Computed effects of side-chain swaps in a 92-residue minibinder against a RelE/ParE family toxin from Parabacteroides

The binder covers a mostly helical face of the target, where a greasy strip of leucines and a tyrosine is bordered by arginines and a lysine. The target is a type II toxin-antitoxin system toxin of the RelE/ParE family, from Parabacteroides, and the sequence shown may be one domain of it. All structures here are models, and every effect on binding is a calculated estimate that no experiment has tested.

Target sequence: MAYQVKWMPNAQSQRKEILYYGLQAFGLNAARKMRESIIHMADLLERNPYMGMQEPLLSHYTYTYRSFVFHANYKLVYRVDEATYTIIVVAIWDTRREPKSLANDIDL
Starting binder sequence: MVKEILEKGLPVLKEIKKKGKAEPENIEVMEEILNMDPDKKSRDLVFKMMLIVVLGEGDDDGGLDEDEKEKLKKMAEKLIDKVKERIKELSQ

The predicted pose of the binder on its target:
């Protein structure tokens, strides 16, 4: 049985911001392809909950956070809740941003 | 005309408000609108319309659960209000 992905509110907002930026900078078709990529990566994650590496920028917190790069400038940051078979996406992070800001932009 | 651009987009928003998702025909309308040249104020509304369409696309698995679909309907409703207000301004 596969895990299920849940998007936390901050991750939902970051997804919207990325798509809006893509629309403004690169056009409608680029934003559509980015959304498709995000959906595809969420599907892969459901089948492979531990595919991401442990996230060093979040190593000081109670939960073990993982991440993987799915696009040249973005990585998906998440944790696995084994009790509920849920993958909790806490961020889609622009890897060009200040690394210290990551902890400020996640839920939990 | 900018008014015509907004009037083309309004039915798309109303459909998404009703359904909580975007249909392929909505994409085609947004592509037409993108090729027009709105004024600065209306351009932001056009991009927000496009965002709503992109978020609602592909409902078999656009990845939206029921809570997310309801949020999309509310986004469309709020944008409808702003688009109608802008059309009224341009009609005067």
């Amino acid at each position: 049985m596969a895990y299920q992905v849940k998007w936390m509110p901050n991750a939902q907002s970051q997804r919207k911001e990325i798509l809006y930026y893509g629309l403004q900078a690169f056009g409608l078709n680029a934003a559509r392809k980015m959304r498709e990529s995000i959906i595809h990566m969420a599907d892969l994650l459901e089948r492979n909950p531990y595919m991401g590496m442990q996230e060093p920028l979040l190593s000081h917190y109670t939960y073990t956070y993982r991440s993987f790069v799915f696009h040249a400038n973005y990585k998906l940051v998440y944790r696995v809740d084994e009790a509920t078979y849920t993958i909790i996406v806490v961020a889609i992070w622009d890897t060009r941003r200040e690394p210290k800001s990551l902890a400020n932009d996640i839920d939990l | 005309m900018v008014k015509e651009i907004l009037e083309k987009g309004l039915p798309v928003l109303k459909e998404i408000k009703k359904k909580g998702k975007a249909e392929p025909e909505n994409i085609e309308v947004m592509e037409e609108i993108l090729n027009m040249d709105p004024d600065k104020k209306s351009r932001d509304l056009v991009f927000k319309m496009m965002l709503i369409v992109v978020l609602g696309e592909g409902d078999d698995d656009g990845g939206l659960d029921e809570d997310e679909k309801e949020k999309l309907k509310k986004m469309a409703e709020k944008l409808i209000d702003k688009v109608k207000e802008r059309i009224k301004e341009l009609s005067q």

In the starting model, the binder's third helix lies over the greasy strip. Its F47, M50 and L51 cover target residues L19, Y20, L23 and Q24, while V54 rests against A31, R32 and R35. D44 hydrogen-bonds to Y20. Around this core, binder E57 forms a salt bridge with target R32, and E68, on the fourth helix, forms one with R15. The backbones of V54, L55, E57 and G62 all hydrogen-bond to R35. Each trial below was compared with the parent, meaning the best-ranked design up to that point.

Trial 1 made the swap L51->R in the middle of the third helix. The leucine had sat against target L19, Y20 and L23. The variant ranked far lower than the parent, which was kept. The model gave no dependable placement for R51, so its contacts cannot be read. A likely reason is that a charged side chain is costly to bury among leucines.

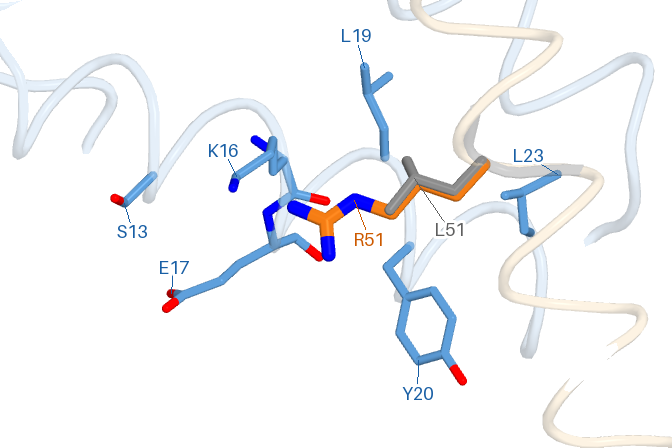
Close-up of L51->R laid onto the earlier design's pose, with the old side chain in gray, the new one in orange and target residues, including L19, Y20 and L23, in blue. In every panel, a dashed line is a polar contact in that particular model; the text counts only contacts that most of the models share.

Trial 2 made the swap K48->N, also on the third helix, where the lysine only grazed target Y20. The change is predicted to weaken binding, and the parent stayed in place. N48 had no reliable position in the model. So slight a starting contact does not explain the loss; one possibility is that asparagine generally suits a helix less well than lysine.

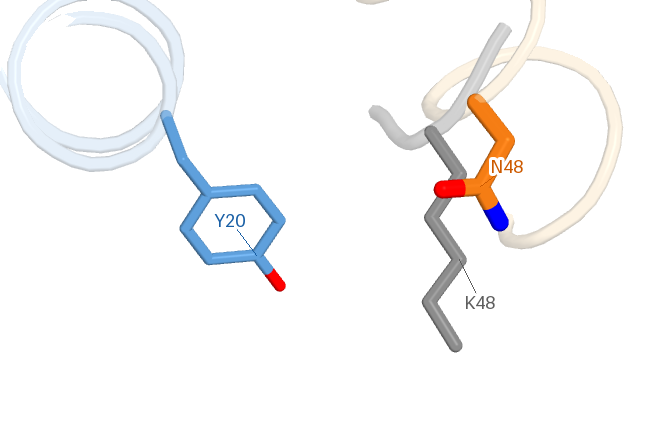
Close-up of K48->N beside target Y20.

Trial 3 made the swap F47->D. The phenylalanine had packed against target Y20, L23 and Q24. In silico the variant underperformed by a wide margin, and the parent was retained. D47 could not be placed with confidence. The probable cause is the exchange of a large greasy side chain for a small charged one beside Y20 and L23.

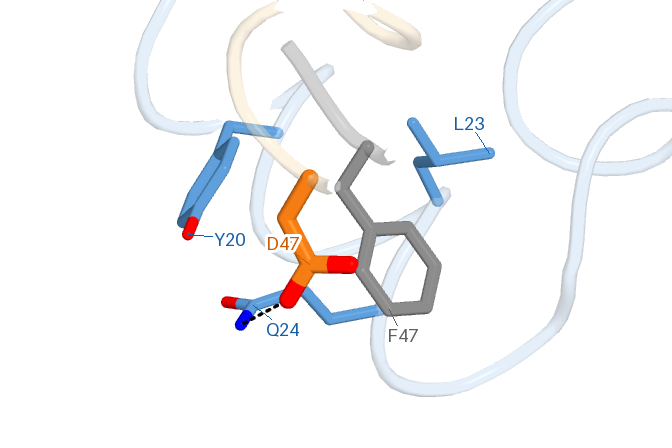
Close-up of F47->D with target residues Y20, L23 and Q24.

Trial 4 made the swap L55->Y near the end of the third helix. L55 had lain against target K16, and its backbone had hydrogen-bonded to R35. The tyrosine is predicted to be damaging, so the parent did not change. No trustworthy pose emerged for Y55, but its bulk may have been hard to fit where a leucine had been.

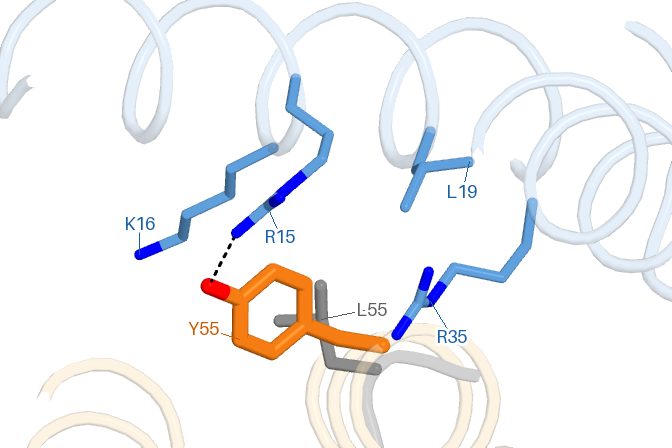
Close-up of L55->Y with target residues R15, K16, L19 and R35.

Trial 5 made the swap L34->Y on the second helix, where the leucine had made only marginal contact with target L28. The swap is predicted to be tolerated, with no clear change in rank, and the parent was kept. Y34 packed against G27 and L28, and binder E31 gained a salt bridge with target R32. However, the hydrogen bond from D44 to Y20 and the contact between L51 and L19 disappeared. These gains and losses may have roughly cancelled.

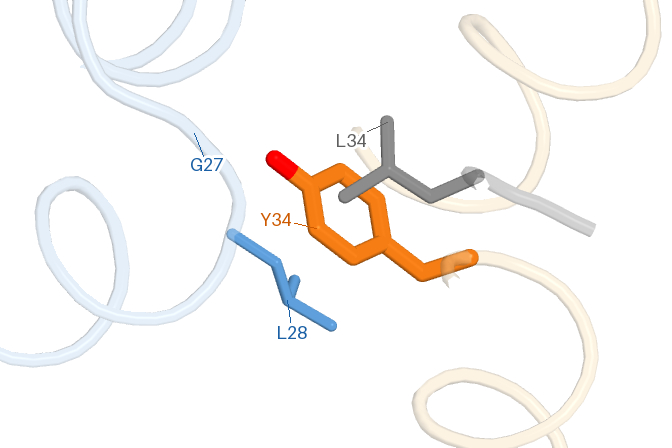
Close-up of L34->Y with target residues G27 and L28.

Trial 6 returned to position 55 with the swap L55->W, replacing the same leucine that touched K16 and, through its backbone, bonded to R35. This variant ranked far lower, and the parent stood. W55 had no settled position in the model. As with tyrosine, excess size is the simplest explanation.

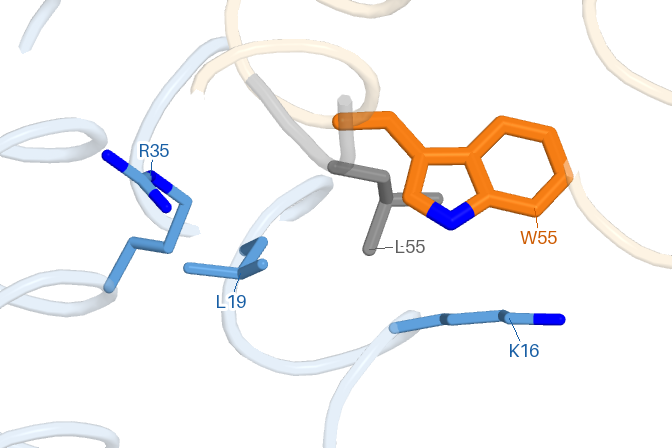
Close-up of L55->W with target residues K16, L19 and R35.

Trial 7 made the swap L34->D, at the position on the second helix where the leucine barely met target L28. The aspartate outperformed the parent in silico and became the new parent. D34 packed against L28, E31 formed a salt bridge with R32, and V54 reached L19. In exchange, D44 lost its bond to Y20, L51 lost L19, and K71 lost a hydrogen bond to Q12. The E31 salt bridge had also appeared with tyrosine at position 34, so it cannot by itself account for the gain; a polar residue may simply suit this rim better than a greasy one.

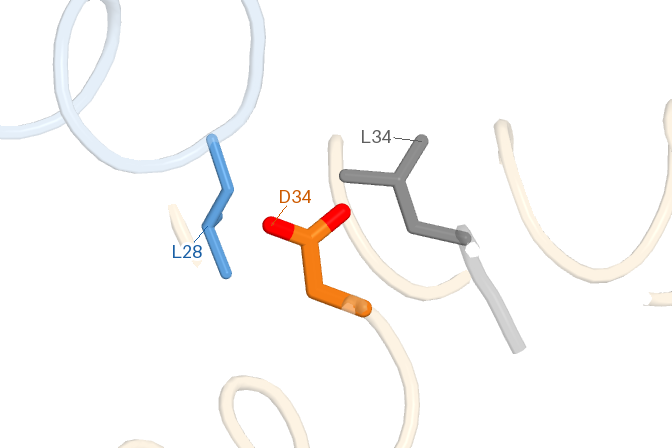
Close-up of L34->D beside target L28.

Trial 8 combined E31->I on the second helix with M75->Y on the fourth. In the parent, E31 held its salt bridge with target R32, while M75 only brushed K16. Together the swaps are predicted to weaken binding, and the parent was unchanged. Neither new side chain had a dependable pose. Isoleucine cannot form a salt bridge with R32, which may have contributed, but the trial does not separate the two effects.

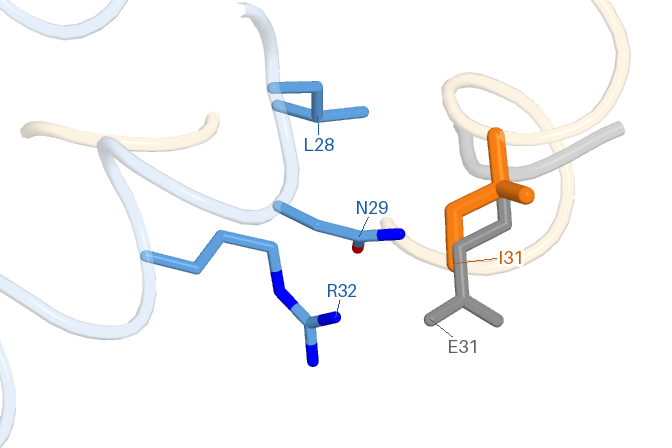
Close-up of E31->I with target residues L28, N29 and R32.

Trial 9 made the swap E68->D on the fourth helix, where the glutamate had packed against target Q12 and formed a salt bridge with R15. The variant ranked lower, leaving the parent in place. D68 kept the salt bridge but lost the contact with Q12, although K71 regained its hydrogen bond to that residue. Aspartate has the same charge on a shorter side chain, and the lost reach may matter.

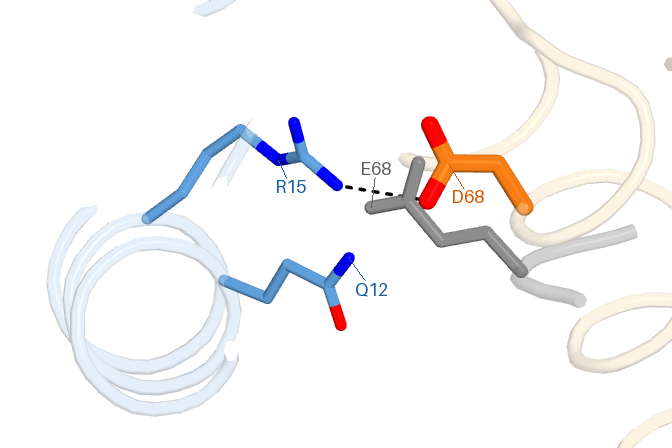
Close-up of E68->D with target residues Q12 and R15.

Trial 10 made the swap M50->V, replacing a methionine that had packed against target L23 and L28. It is predicted to be strongly damaging, and the parent was retained. V50 could not be positioned reliably. Valine is greasy too, but it is shorter, so it probably fills less of the space between the two leucines.

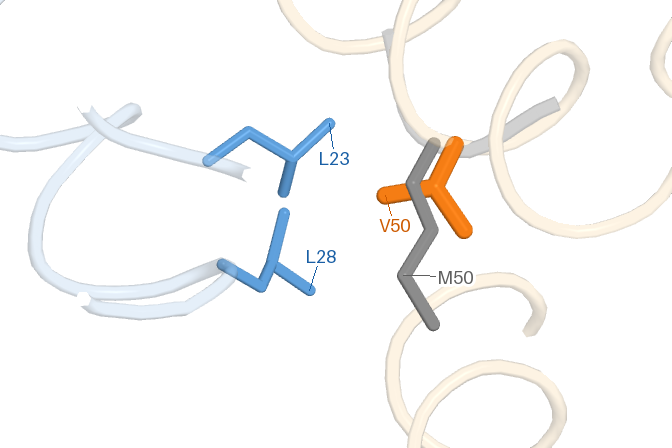
Close-up of M50->V with target residues L23 and L28.

Trial 11 paired V12->I on the first helix with E68->D. V12 had no steady contact with the target, whereas E68 again touched Q12 and bridged to R15. The pair underperformed in silico, and the parent carried on. I12 also made no steady contact. D68 kept its salt bridge, K71 bonded to Q12, and V54 lost L19. The result agrees with that of E68->D alone, so the shorter acid may account for much of it, while any effect of V12->I remains unclear.

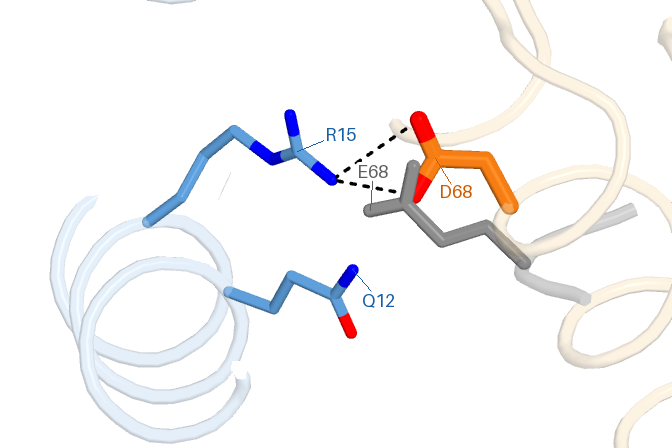
Close-up of E68->D, from the trial that also carried V12->I, with target residues Q12 and R15.

Trial 12 made the swap K71->E on the fourth helix, where the lysine had only lightly touched target Q12. The variant is predicted to strengthen binding and took over as the parent. E71 formed a salt bridge with K16. Elsewhere, D44 recovered its bond to Y20 and L51 its contact with L19, while V54 shifted from L19 and A31 towards R32, and E57 kept its salt bridge with R32 but no longer packed against it. A negative charge in place of a positive one probably suits the basic neighborhood of K16.

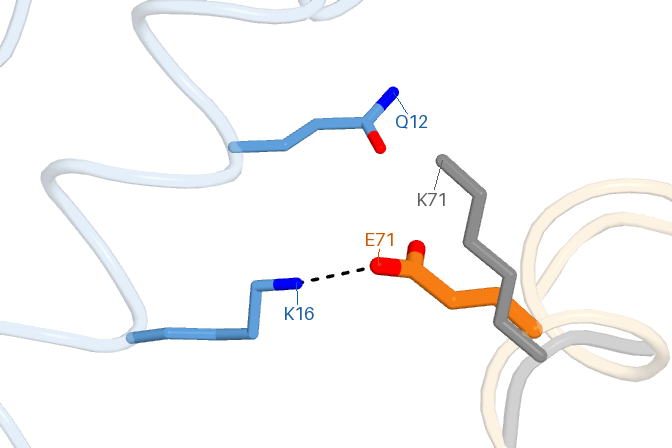
Close-up of K71->E with target residues Q12 and K16.

Trial 13 combined L55->M with E57->N. L55 had touched target K16 and bonded to R35 through its backbone; E57 had a salt bridge with R32 and a backbone bond to R35, but also sat near the like-charged E36. The double variant ranked far lower, so the parent remained. M55 reproduced both of the leucine's contacts, and N57 kept only the backbone bond. D44 also lost Y20, and M50 lost L28, while V54 gained A31. Loss of the charge pairing with R32 is a plausible cause, though the two swaps were not tested apart.

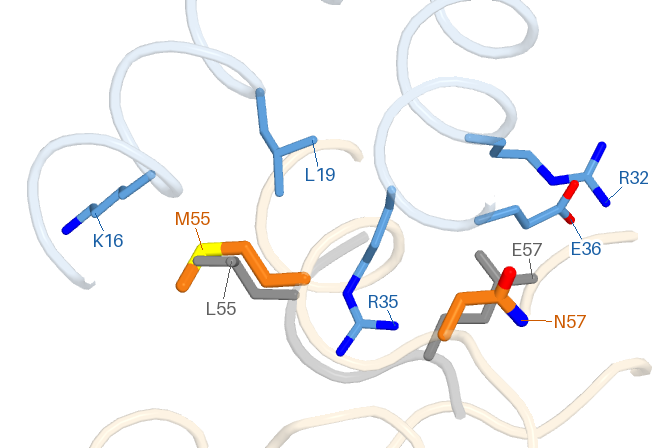
Close-up of L55->M and E57->N with target residues K16, L19, R32, R35 and E36.

Trial 14 made the swap M50->P at the methionine that packed against target L23 and L28. Binding is predicted to weaken greatly, and the parent was kept. P50 still touched L23 but not L28. V54 gained L19 and A31, and E68 gained Q12, yet E31 lost R32, D44 lost Y20, and L51 lost L19. Proline tends to disrupt helices, which could explain such widespread changes.

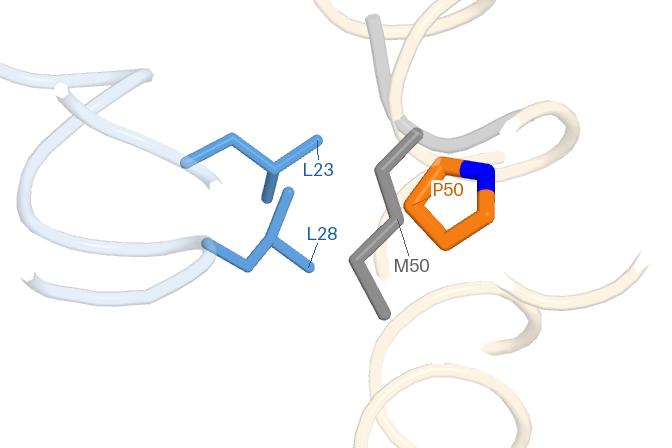
Close-up of M50->P with target residues L23 and L28.

Trial 15 made the swap E68->K, replacing the glutamate that bridged to target R15. The variant underperformed heavily in silico, and the parent was not replaced. K68 had no confident placement. The likely problem is charge: a lysine would repel R15 where the glutamate had attracted it.

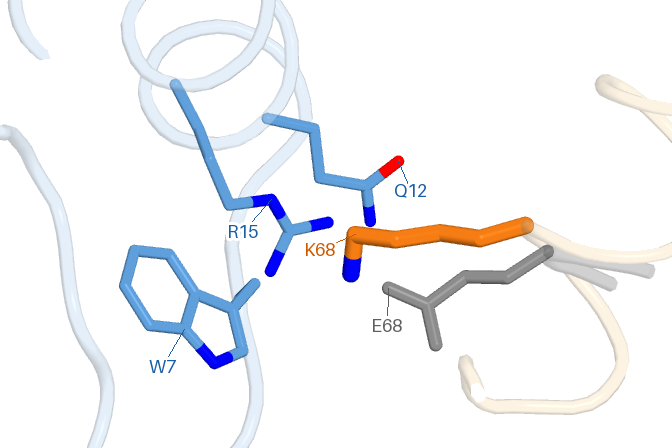
Close-up of E68->K laid onto the earlier design's pose, with target residues W7, Q12 and R15.

Trial 16 made the swap D34->Q, at the aspartate that packed against target L28. The change is predicted to be tolerated, with the two designs ranking about level, and the parent was kept. Q34 still packed against L28, and its side chain hydrogen-bonded to that residue's backbone, but M50 lost its own contact with L28. The new bond may have been offset by that loss.

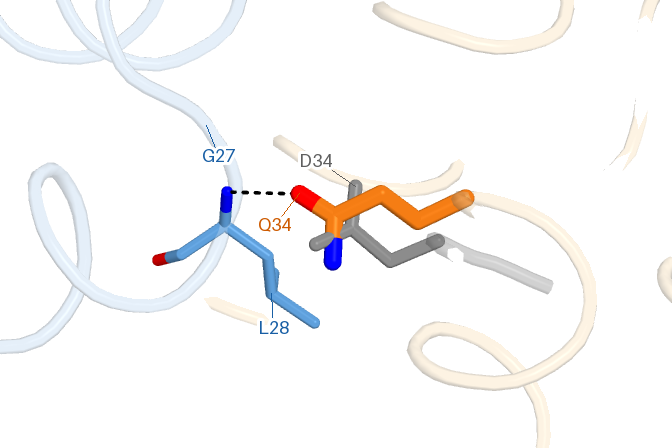
Close-up of D34->Q with target residues G27 and L28.

Trial 17 combined V54->M with E57->Q. V54 had packed against target R32 and R35 and bonded to R35 through its backbone; E57 had its salt bridge with R32 and its own backbone bond to R35. The pair is predicted to be severely damaging, and the parent held its place. Neither new residue could be placed reliably. Glutamine lacks the charge needed to pair with R32, which may be part of the cause, but the share due to V54->M is unknown.

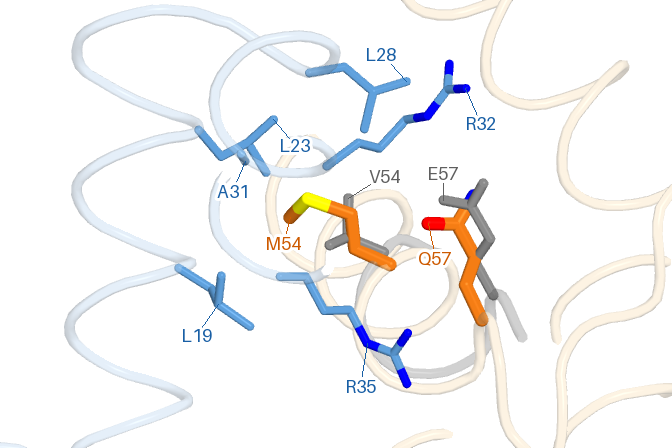
Close-up of V54->M and E57->Q with target residues L19, L23, L28, A31, R32 and R35.

Trial 18 combined V2->T on the first helix with F47->L on the third. V2 had no steady contact with the target, while F47 packed against Y20, L23 and Q24. This variant ranked higher and became the parent. T2 still made no steady contact, and L47 touched the same three residues as the phenylalanine had. The side chains of D34 and R43 gained hydrogen bonds to the backbones of L28 and Q24 respectively, and V54 regained A31, while M50 lost L28. Leucine may allow a closer fit than the bulkier phenylalanine, but the swaps were never separated.

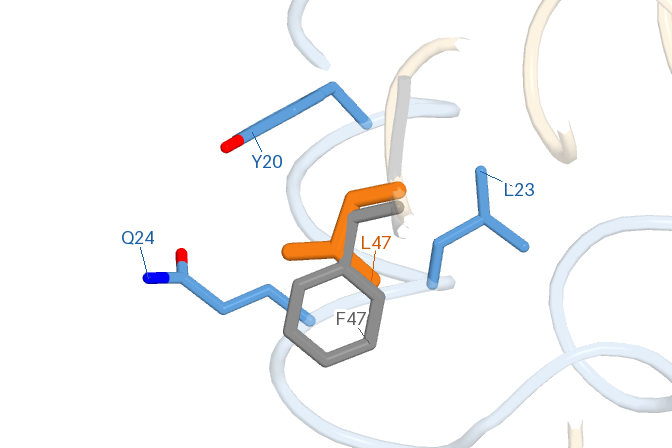
Close-up of F47->L with target residues Y20, L23 and Q24.

Trial 19 combined R43->K with L47->E. R43 had hydrogen-bonded to the backbone of target Q24, and L47 had packed against Y20, L23 and Q24. The double variant is predicted to weaken binding, so the parent stayed. K43 made no steady contact. E47 packed against Y20 and L23 and hydrogen-bonded to Q24, and K48 moved onto Y20. A charged residue beside Y20 and L23 is a probable drawback, though the loss of R43's bond may also have counted.

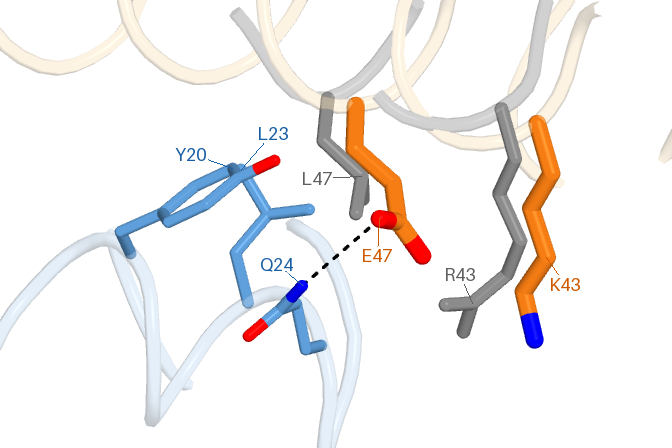
Close-up of L47->E and R43->K with target residues Y20, L23 and Q24.

The best design overall was therefore the one from trial 18, which carries V2->T, L34->D, F47->L and K71->E and is predicted to rank far above the starting binder.

Final binder sequence: MTKEILEKGLPVLKEIKKKGKAEPENIEVMEEIDNMDPDKKSRDLVLKMMLIVVLGEGDDDGGLDEDEKEELKKMAEKLIDKVKERIKELSQ

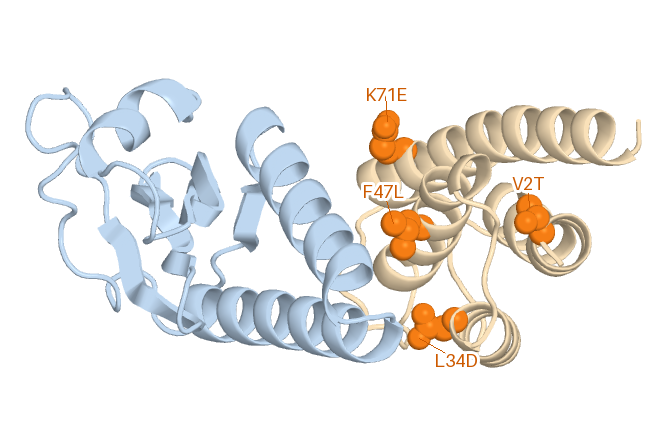
The whole final complex, with the target in pale blue, the binder in pale orange and the side chains that differ from the start as orange spheres.

Taken together, the predictions favor a binder whose third helix presents a greasy face to target L19, Y20 and L23. Position 47 appears to want an uncharged, greasy side chain: phenylalanine served, leucine was part of a better-ranked pair, and both acids accompanied losses. Leucine at 51 is favored over arginine, and methionine at 50 over valine or proline. At 55, leucine is favored over tyrosine and tryptophan; methionine was tried there only alongside a change at 57.

Around that core, the predictions favor negative charge facing the target's basic residues. Glutamate at 68, opposite R15, ranked above both the shorter aspartate and the oppositely charged lysine. Glutamate at 71 was favored over lysine, although its salt bridge with K16 is not among the contacts of the final model, so that explanation is tentative. Glutamates at 31 and 57, both paired with R32, seem worth keeping, but each was replaced only together with another residue. The same doubt applies to valine at 54. At 34, beside L28, aspartate ranked above leucine and about level with glutamine, while tyrosine brought no clear gain over leucine. What the predictions advise against is charge within the leucine strip, proline in the central helix, oversized side chains at 55, and positive charge facing R15.